Designing a nanobody against a PEP-utilising enzyme mobile domain

The target is a PEP-utilising enzyme mobile domain-containing protein from the Patescibacteria group, possibly just one domain of it. The site is a short, acidic helix with its neighboring loops and strands. All structures and binding changes here come from a computer model judging predicted interfaces, not from measurement.

Target sequence: MGNKVLLKGTGASPGIVRGIVRLVKFQEEVEMLSQGEILVTSFINPDFVSSIKRNPKISGIITDKGGATCHAAIIAREFKISYIAGAAGATKRLKNNLEVIIDGGKGIIYEAPQ

Starting nanobody: QVQLQESGGGLVQAGGSLRLSCAASGITFDDALLAWYRQTPGKQRERIAIIPDASFTKYVDSVKGRFTISRDDAKNTMYLQMNSLIPEDTAVYYCNLLQIIDGKEEKFWGRGTQVTVSS

Co-folded model of the target and the binder:
Amino acid sequence: MGNKVLLKGTGASPGIVRGIVRLVKFQEEVEMLSQGEILVTSFINPDFVSSIKRNPKISGIITDKGGATCHAAIIAREFKISYIAGAAGATKRLKNNLEVIIDGGKGIIYEAPQ
Amino acid sequence: QVQLQESGGGLVQAGGSLRLSCAASGITFDDALLAWYRQTPGKQRERIAIIPDASFTKYVDSVKGRFTISRDDAKNTMYLQMNSLIPEDTAVYYCNLLQIIDGKEEKFWGRGTQVTVSS
């Protein structure tokens, strides 16, 4: 990728996807996200995992915390959702409506070209 | 003490409109997720609209284009404008506020307001 790198984390579920950042604090928001949106949150707890399973059409997941072997990573791989874990500062540095390209295999988040 | 009070419900003919309000006391809306739910007898309460901040809204398909959620954080009040009502919209409508307090999600509910849409 020749695009500007915004952040790096641990690749938790492979896939190169372009999408729109949605900063999420509450698992209740996850069930209302659309395809083409990337869930960005601090960490994934069991309630978030349940919500992802009920709405698996989201394009990607980025967390501030967590590793590639957690239950959320297993679910993301099952539903083929690109997932980058442990991208420190993601919830503070990525803004809502920012368009990004993420590589869930390499753990790299790029700014998407206009 | 957090309290949520819905108002604006009632009986309306199909095709009509209603505006629900939810006033909060004992809490500010700042970073709260606000939502409207509805419940028909014998069914689970369903989330129909959310507004995590004034610039973002999401709706379930059954109300999209007919209902509009909004919030006025200065007045500590959330609204649901309901247009083109149909009998299937008959339900008790609940105001819901979610906030992170001491690292834990806390949920607050209103008492509900009945909306009845006659055919």

Numbering runs sequentially along each chain rather than following an antibody scheme. Initially, binder Leu33, Leu98, Ile100 and Glu105 surround target Phe26, while binder Ile50 lies against target Glu29 and Met32. Binder Asp31, Arg47, Lys58 and Lys107 form salt bridges with target Lys25, Glu31, Glu37 and Glu28, respectively. Each trial edits the baseline, meaning the best binder so far.

1. Q: What happens to binding when the binder carries p.Asp31Asn, p.Leu33Phe and p.Asp53Gly? A: It probably deteriorates, so the baseline stays. The nanobody docks differently. Its new Phe33 meets target Arg18, Ile20 and Glu99 instead of Phe26 and Glu29, and neutral Asn31 loses the salt bridge to target Lys25. The larger ring may fit the original site poorly.

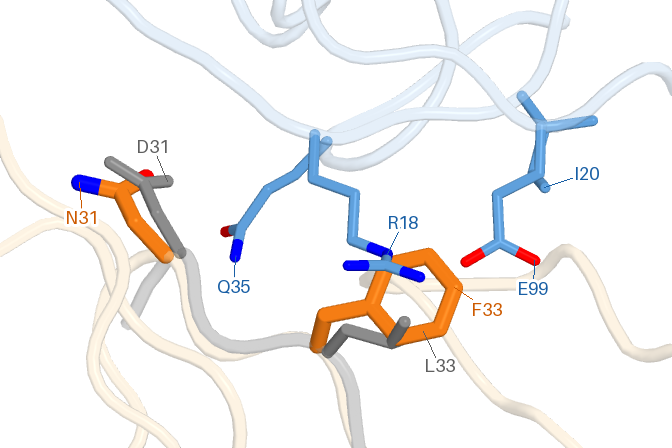
Binder edits p.Leu33Phe and p.Asp31Asn near target Arg18, Ile20, Gln35 and Glu99, with the old binder laid onto the new pose, old side chains gray, new ones orange and target residues blue. Here and below, any dashes link polar atoms that lie close in one sampled model; a bond that most other predictions lack is treated as absent in the text.

2. Q: How's binding affected by p.Pro52Tyr, p.Lys58Tyr and p.Leu98Arg? A: Very negatively, the model predicts, and the edits are dropped. No reliable complex emerges. Tyrosine cannot reproduce binder Lys58's salt bridge with target Glu37, and binder Arg98 puts a charge where leucine covered target Phe26. Either could contribute.

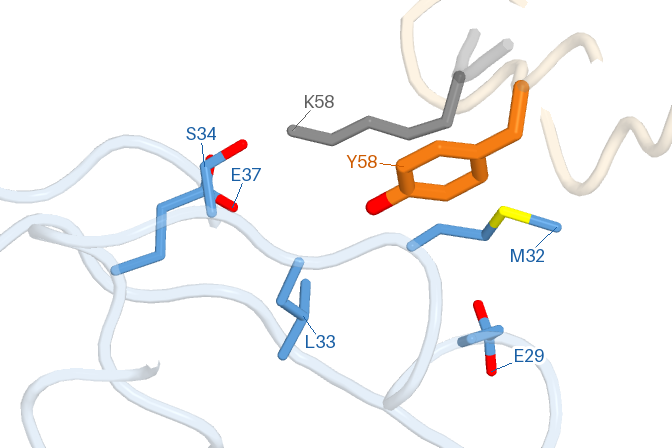
Binder edit p.Lys58Tyr with target Met32, Ser34 and Glu37.

3. Q: If we swap in p.Leu33Tyr, p.Leu98Ile and p.Glu105Ala, does the binder hold on any differently? A: Yes, it is predicted to lose hold, and the baseline stands. All three binder positions still touch target Phe26, and Ala105 removes a negative charge near target Glu28. That looks harmless, so the contacts don't explain the decline.

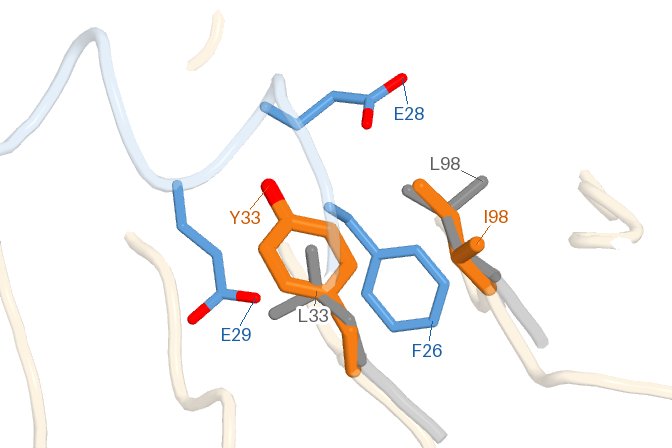
Binder edits p.Leu33Tyr and p.Leu98Ile with target Phe26, Glu28 and Glu29.

4. Q: What happens to binding with p.Phe56Tyr, p.Lys58His and p.Ile100Ser? A: It probably deteriorates sharply, so nothing is kept. The model cannot place the binder with confidence. At binder position 58, shorter, mostly neutral histidine is a poor partner for target Glu37, while Ser100 offers target Phe26 little nonpolar surface.

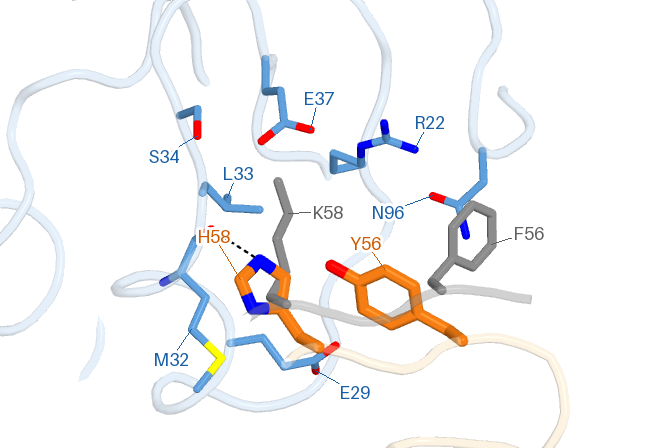
Binder edits p.Lys58His and p.Phe56Tyr with target Arg22, Met32, Ser34 and Glu37.

5. Q: How's binding affected by p.Phe56Leu and p.Lys58Asn? A: Very negatively in the prediction, leaving the baseline unchanged. The docking is again uncertain. Binder Phe56 only grazed target Arg22, whereas Lys58 engaged target Met32, Ser34 and Glu37. Losing the long, charged lysine is the likelier cause, though it is not tested alone.

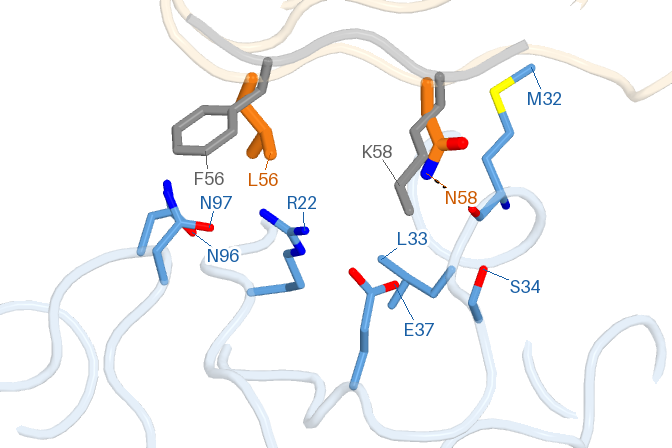
Binder edits p.Lys58Asn and p.Phe56Leu with target Arg22, Met32, Ser34 and Glu37.

6. Q: If we swap in p.Phe56Arg and p.Leu98Val, does the binder hold on any differently? A: Yes, it is expected to hold on better, and this becomes the baseline. Binder Arg56, in CDR2, forms a salt bridge with target Glu29, while the smaller Val98, in CDR3, keeps target Phe26 and releases Glu28. The binder shifts, and its Lys58 and Glu105 gain hydrogen bonds to the backbone of target Glu31 and Gln27, respectively. Added positive charge plausibly suits this acidic helix, but the two edits share the credit.

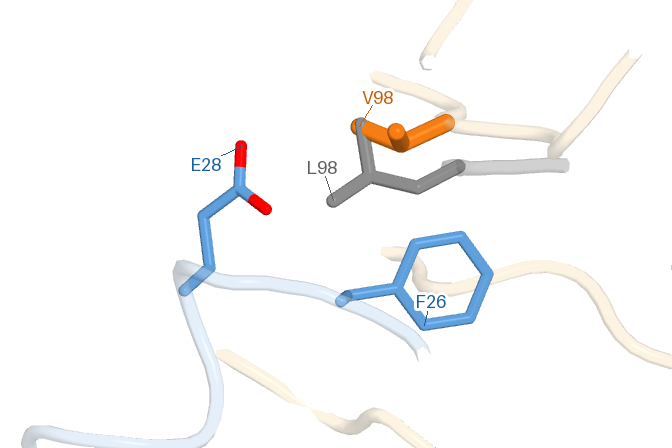
Binder edit p.Leu98Val with target Phe26 and Glu28.

7. Q: What happens to binding when the binder carries p.Asp31Gly and p.Leu33Ile? A: It probably deteriorates a great deal, and both edits are discarded. Binder Gly31 gives up the salt bridge to target Lys25. Ile33 keeps target Phe26 and adds Glu29, but binder Arg47 and Pro52 lose contact with target Glu28 and Glu29, respectively. The altered CDR1 may seat the helix less well.

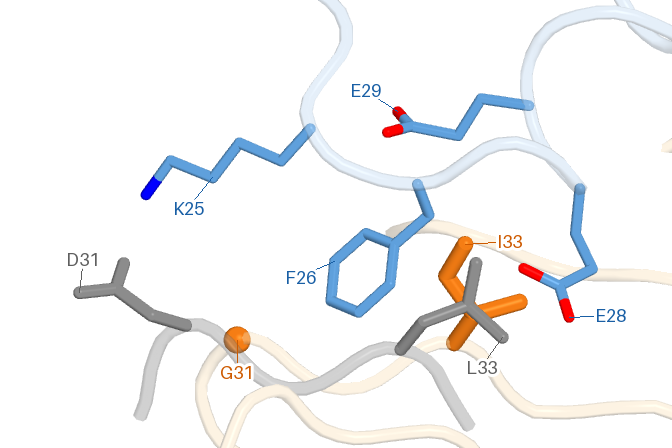
Binder edits p.Leu33Ile and p.Asp31Gly with target Lys25, Phe26, Glu28 and Glu29.

8. Q: How's binding affected by p.Asp31Phe, p.Ile100Met and p.Glu105Asp? A: Very negatively, by the model's estimate, so we keep the baseline. No dependable binding arrangement appears. Binder Ile100 and Glu105 both lay against target Phe26, and the shorter aspartate may fail to reach its ring or the Gln27 backbone. Binder Phe31 also cannot pair with target Lys25.

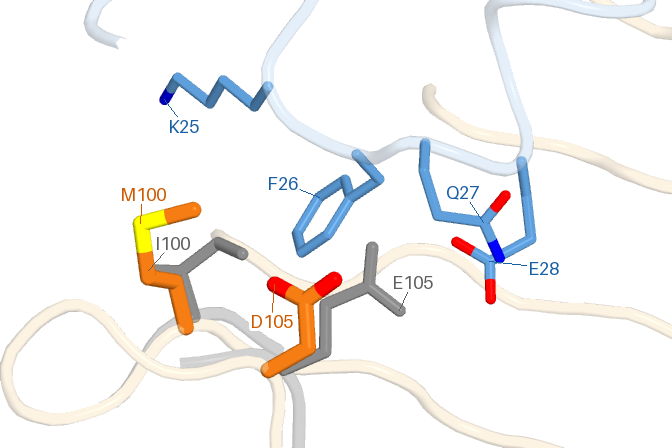
Binder edits p.Glu105Asp and p.Ile100Met with target Lys25, Phe26, Gln27 and Glu28.

9. Q: If we swap in p.Ile50Asp, p.Gly103Pro and p.Glu105Gln, does the binder hold on any differently? A: Yes, its modelled hold weakens, and the edits are set aside. Binder Gln105 hydrogen-bonds to target Gln27 and Glu28 but leaves Phe26, and Pro103 makes no lasting contact. Binder Asp50 puts a charge against nonpolar target Met32, and Arg47 loses its salt bridge to target Glu31. The new hydrogen bonds apparently don't compensate.

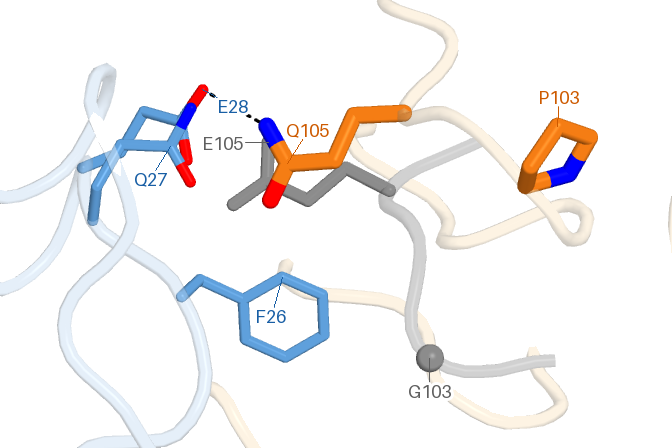
Binder edits p.Glu105Gln and p.Gly103Pro with target Phe26, Gln27 and Glu28.

10. Q: What happens to binding with p.Asp31Asn, p.Ile50Val and p.Lys58Leu? A: It probably deteriorates, so the baseline remains. Binder Asn31 trades the salt bridge with target Lys25 for a hydrogen bond. Val50 and Leu58 both touch target Met32, but leucine's side chain cannot make lysine's hydrogen bond to the target Glu31 backbone. The lost polar pairings may be the cost.

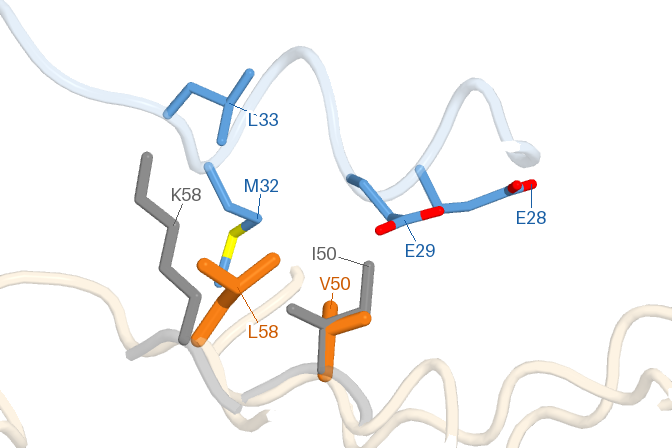
Binder edits p.Lys58Leu and p.Ile50Val with target Glu28, Glu29 and Met32, the old binder laid onto the new pose.

11. Q: How's binding affected by p.Ala32Thr, p.Pro52Trp and p.Glu105Met? A: Very negatively, according to the model, and none is retained. The binder finds no convincing placement. Its Trp52 may be too bulky where proline met target Glu29 and Met32, and its Met105 has no polar tip for the target Gln27 backbone.

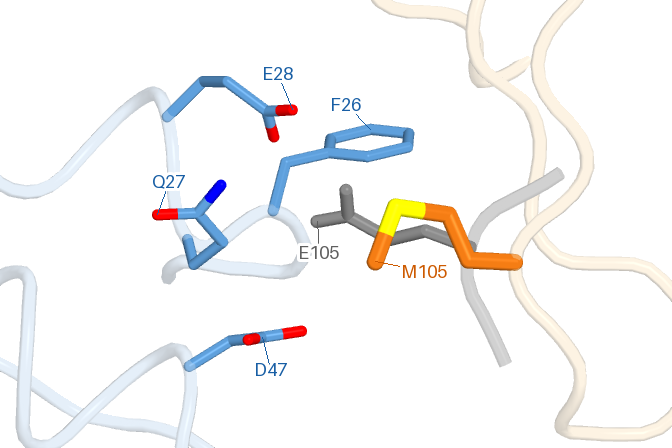
Binder edit p.Glu105Met with target Phe26, Gln27 and Glu28, the variant laid onto the earlier design's pose.

12. Q: If we swap in p.Asp31Thr, p.Val98Ile and p.Glu105Asp, does the binder hold on any differently? A: Yes, it is predicted to lose much of its hold, so the baseline stays. Binder Ile98 adds contact with target Glu28, but Thr31 loses the salt bridge to target Lys25. Binder Asp105 only brushes target Phe26 and misses the Gln27 backbone. Since aspartate keeps the charge, glutamate's length seems to matter here.

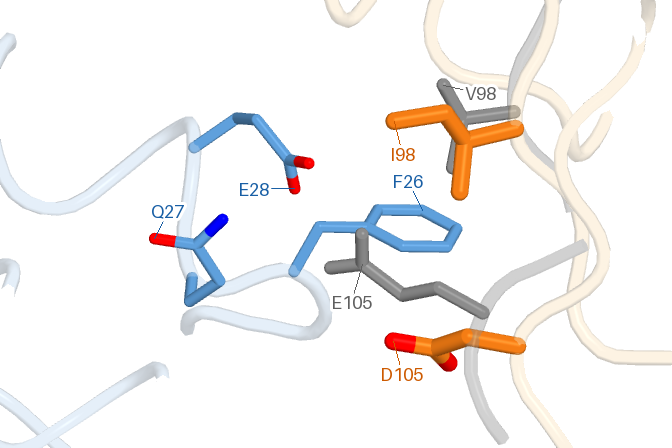
Binder edits p.Glu105Asp and p.Val98Ile with target Phe26, Gln27 and Glu28.

13. Q: What happens to binding when the binder carries p.Ala32Thr, p.Pro52Gly and p.Asp53Pro? A: It probably improves, giving a new baseline. Binder Pro53 rests against target Phe26, where aspartate had no stable contact. Gly52 largely withdraws from the helix, and Thr32, like alanine, hardly touches the target. Binder Leu33 gains target Glu28 and Glu29, although Arg56 loses its bridge to Glu29. Moving the proline along CDR2 may cover Phe26 better while removing an acid near an acidic surface.

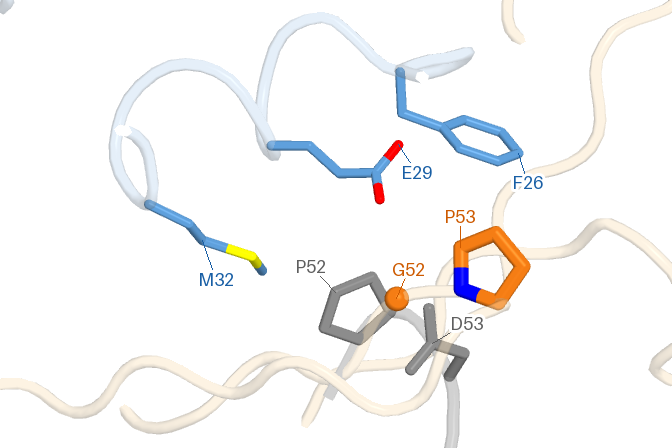
Binder edits p.Pro52Gly and p.Asp53Pro with target Phe26, Glu29 and Met32.

14. Q: How's binding affected by p.Asp31Gly, p.Leu33Val and p.Ile50Val? A: Positively, the model predicts, and all three carry forward. Binder Val33 keeps target Phe26 and Glu28, and Val50 keeps Met32. The smaller side chains may let the surfaces settle together, as binder Pro53 gains target Glu29 and Ile100 gains Lys25. Salt bridges to target Lys25 and Glu28 disappear, so neither seems essential. Both p.Asp31Gly and p.Ile50Val appeared in losing trials, showing how much an edit's context matters.

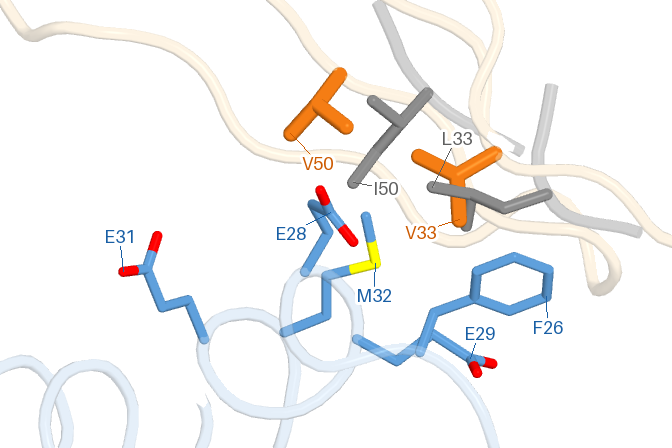
Binder edits p.Leu33Val and p.Ile50Val with target Phe26, Glu28, Glu29 and Met32.

15. Q: If we swap in p.Pro53Tyr and p.Val98Lys, does the binder hold on any differently? A: Yes, its computed hold is much weaker, and we keep the baseline. Binder Lys98 gains a salt bridge to target Glu28, and Tyr53 makes a backbone hydrogen bond with target Glu29 but leaves Phe26. Binder Arg47 switches from target Glu31 to Glu28, and Glu105 loses the target Gln27 backbone. The larger residues seem to disturb more than they add.

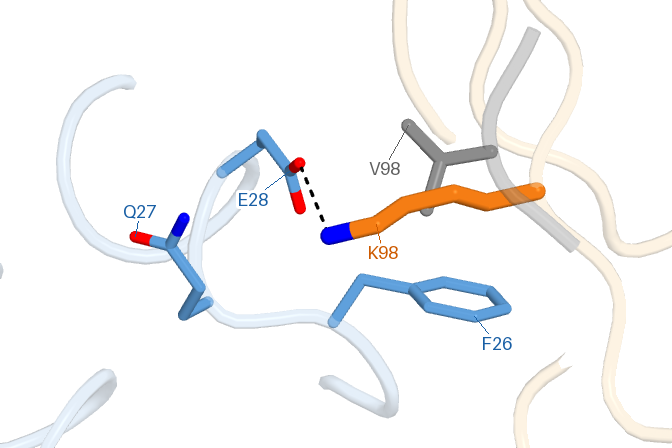
Binder edit p.Val98Lys with target Phe26, Gln27 and Glu28.

16. Q: What happens to binding with p.Val33Leu and p.Arg56Gly? A: It probably deteriorates, so neither is kept. Binder Leu33 touches the same target residues as valine. In the baseline, binder Arg56 lies along target Arg22 and Met32 and forms a salt bridge with Glu37, all of which glycine forfeits. Binder Glu105 also loses target Phe26 and Gln27. The arginine appears useful despite the like charge nearby.

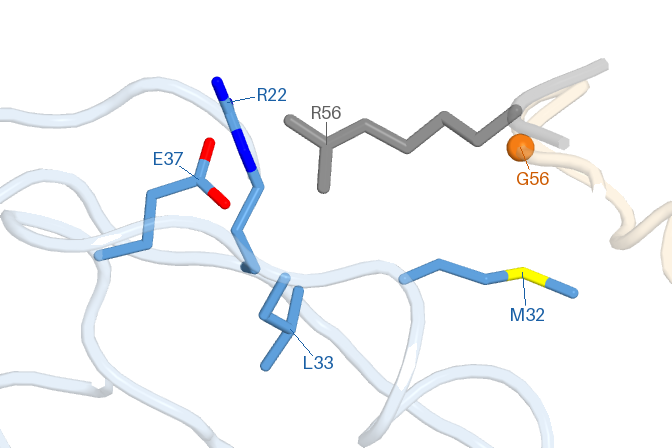
Binder edit p.Arg56Gly with target Arg22, Met32 and Glu37.

17. Q: How's binding affected by p.Val33Arg, p.Val50Tyr and p.Lys58Arg? A: Very negatively in the model, and the baseline stands. No trustworthy complex forms. Large side chains replace the binder valines facing target Phe26 and Met32, which suggests crowding. That leaves the conservative edit at position 58 impossible to judge separately.

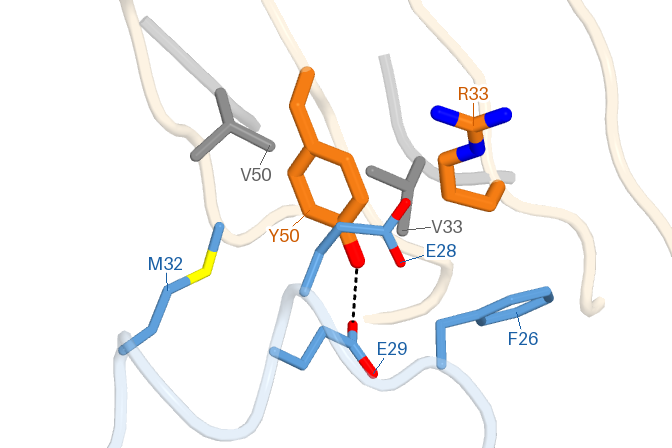
Binder edits p.Val50Tyr and p.Val33Arg with target Phe26, Glu28, Glu29 and Met32.

18. Q: If we swap in p.Gly31Leu, p.Arg56Glu and p.Glu105Tyr, does the binder hold on any differently? A: Yes, it is expected to lose hold badly, so the edits are dropped. The model settles on no clear docking. Binder Glu56 would be likely to repel target Glu37, and Tyr105 may not fit where glutamate reached the target Gln27 backbone.

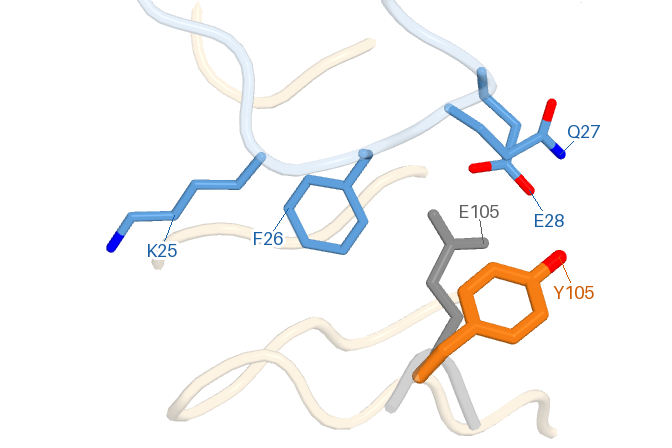
Binder edit p.Glu105Tyr with target Phe26, Gln27 and Glu28, the variant laid onto the earlier design's pose.

The best design overall comes from trial 14. It has a confidently modelled interface and is predicted to bind far better than the start, carrying p.Asp31Gly, p.Ala32Thr, p.Leu33Val, p.Ile50Val, p.Pro52Gly, p.Asp53Pro, p.Phe56Arg and p.Leu98Val.

Final nanobody: QVQLQESGGGLVQAGGSLRLSCAASGITFDGTVLAWYRQTPGKQRERIAVIGPASRTKYVDSVKGRFTISRDDAKNTMYLQMNSLIPEDTAVYYCNLVQIIDGKEEKFWGRGTQVTVSS

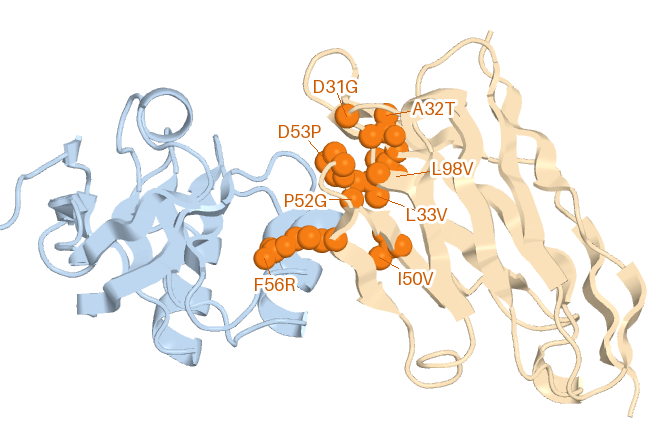
The whole final complex, with the target pale blue, the binder pale orange and side chains that differ from the start as orange spheres.

What does this target want? Every trial combines edits, so individual preferences are inferences. The predictions favor compact nonpolar side chains around its two hydrophobic anchors: binder Val33, Pro53, Val98 and Ile100 at target Phe26, and binder Val50 at target Met32. They also favor long, positive side chains toward its acids, with binder Arg47 and Lys58 at target Glu31 and binder Arg56 at target Glu37. Binder Glu105 is worth keeping despite the nearby target Glu28, apparently because it reaches both Phe26 and the Gln27 backbone.

The predictions disfavor aromatic rings at binder positions 33, 50, 52 and 53, charges at 33, 50 and 98, and an acid at 56. Every variant replacing binder Lys58 or Glu105 fares worse. Above all, the predictions favor a close fit around target Phe26, even at the price of a salt bridge.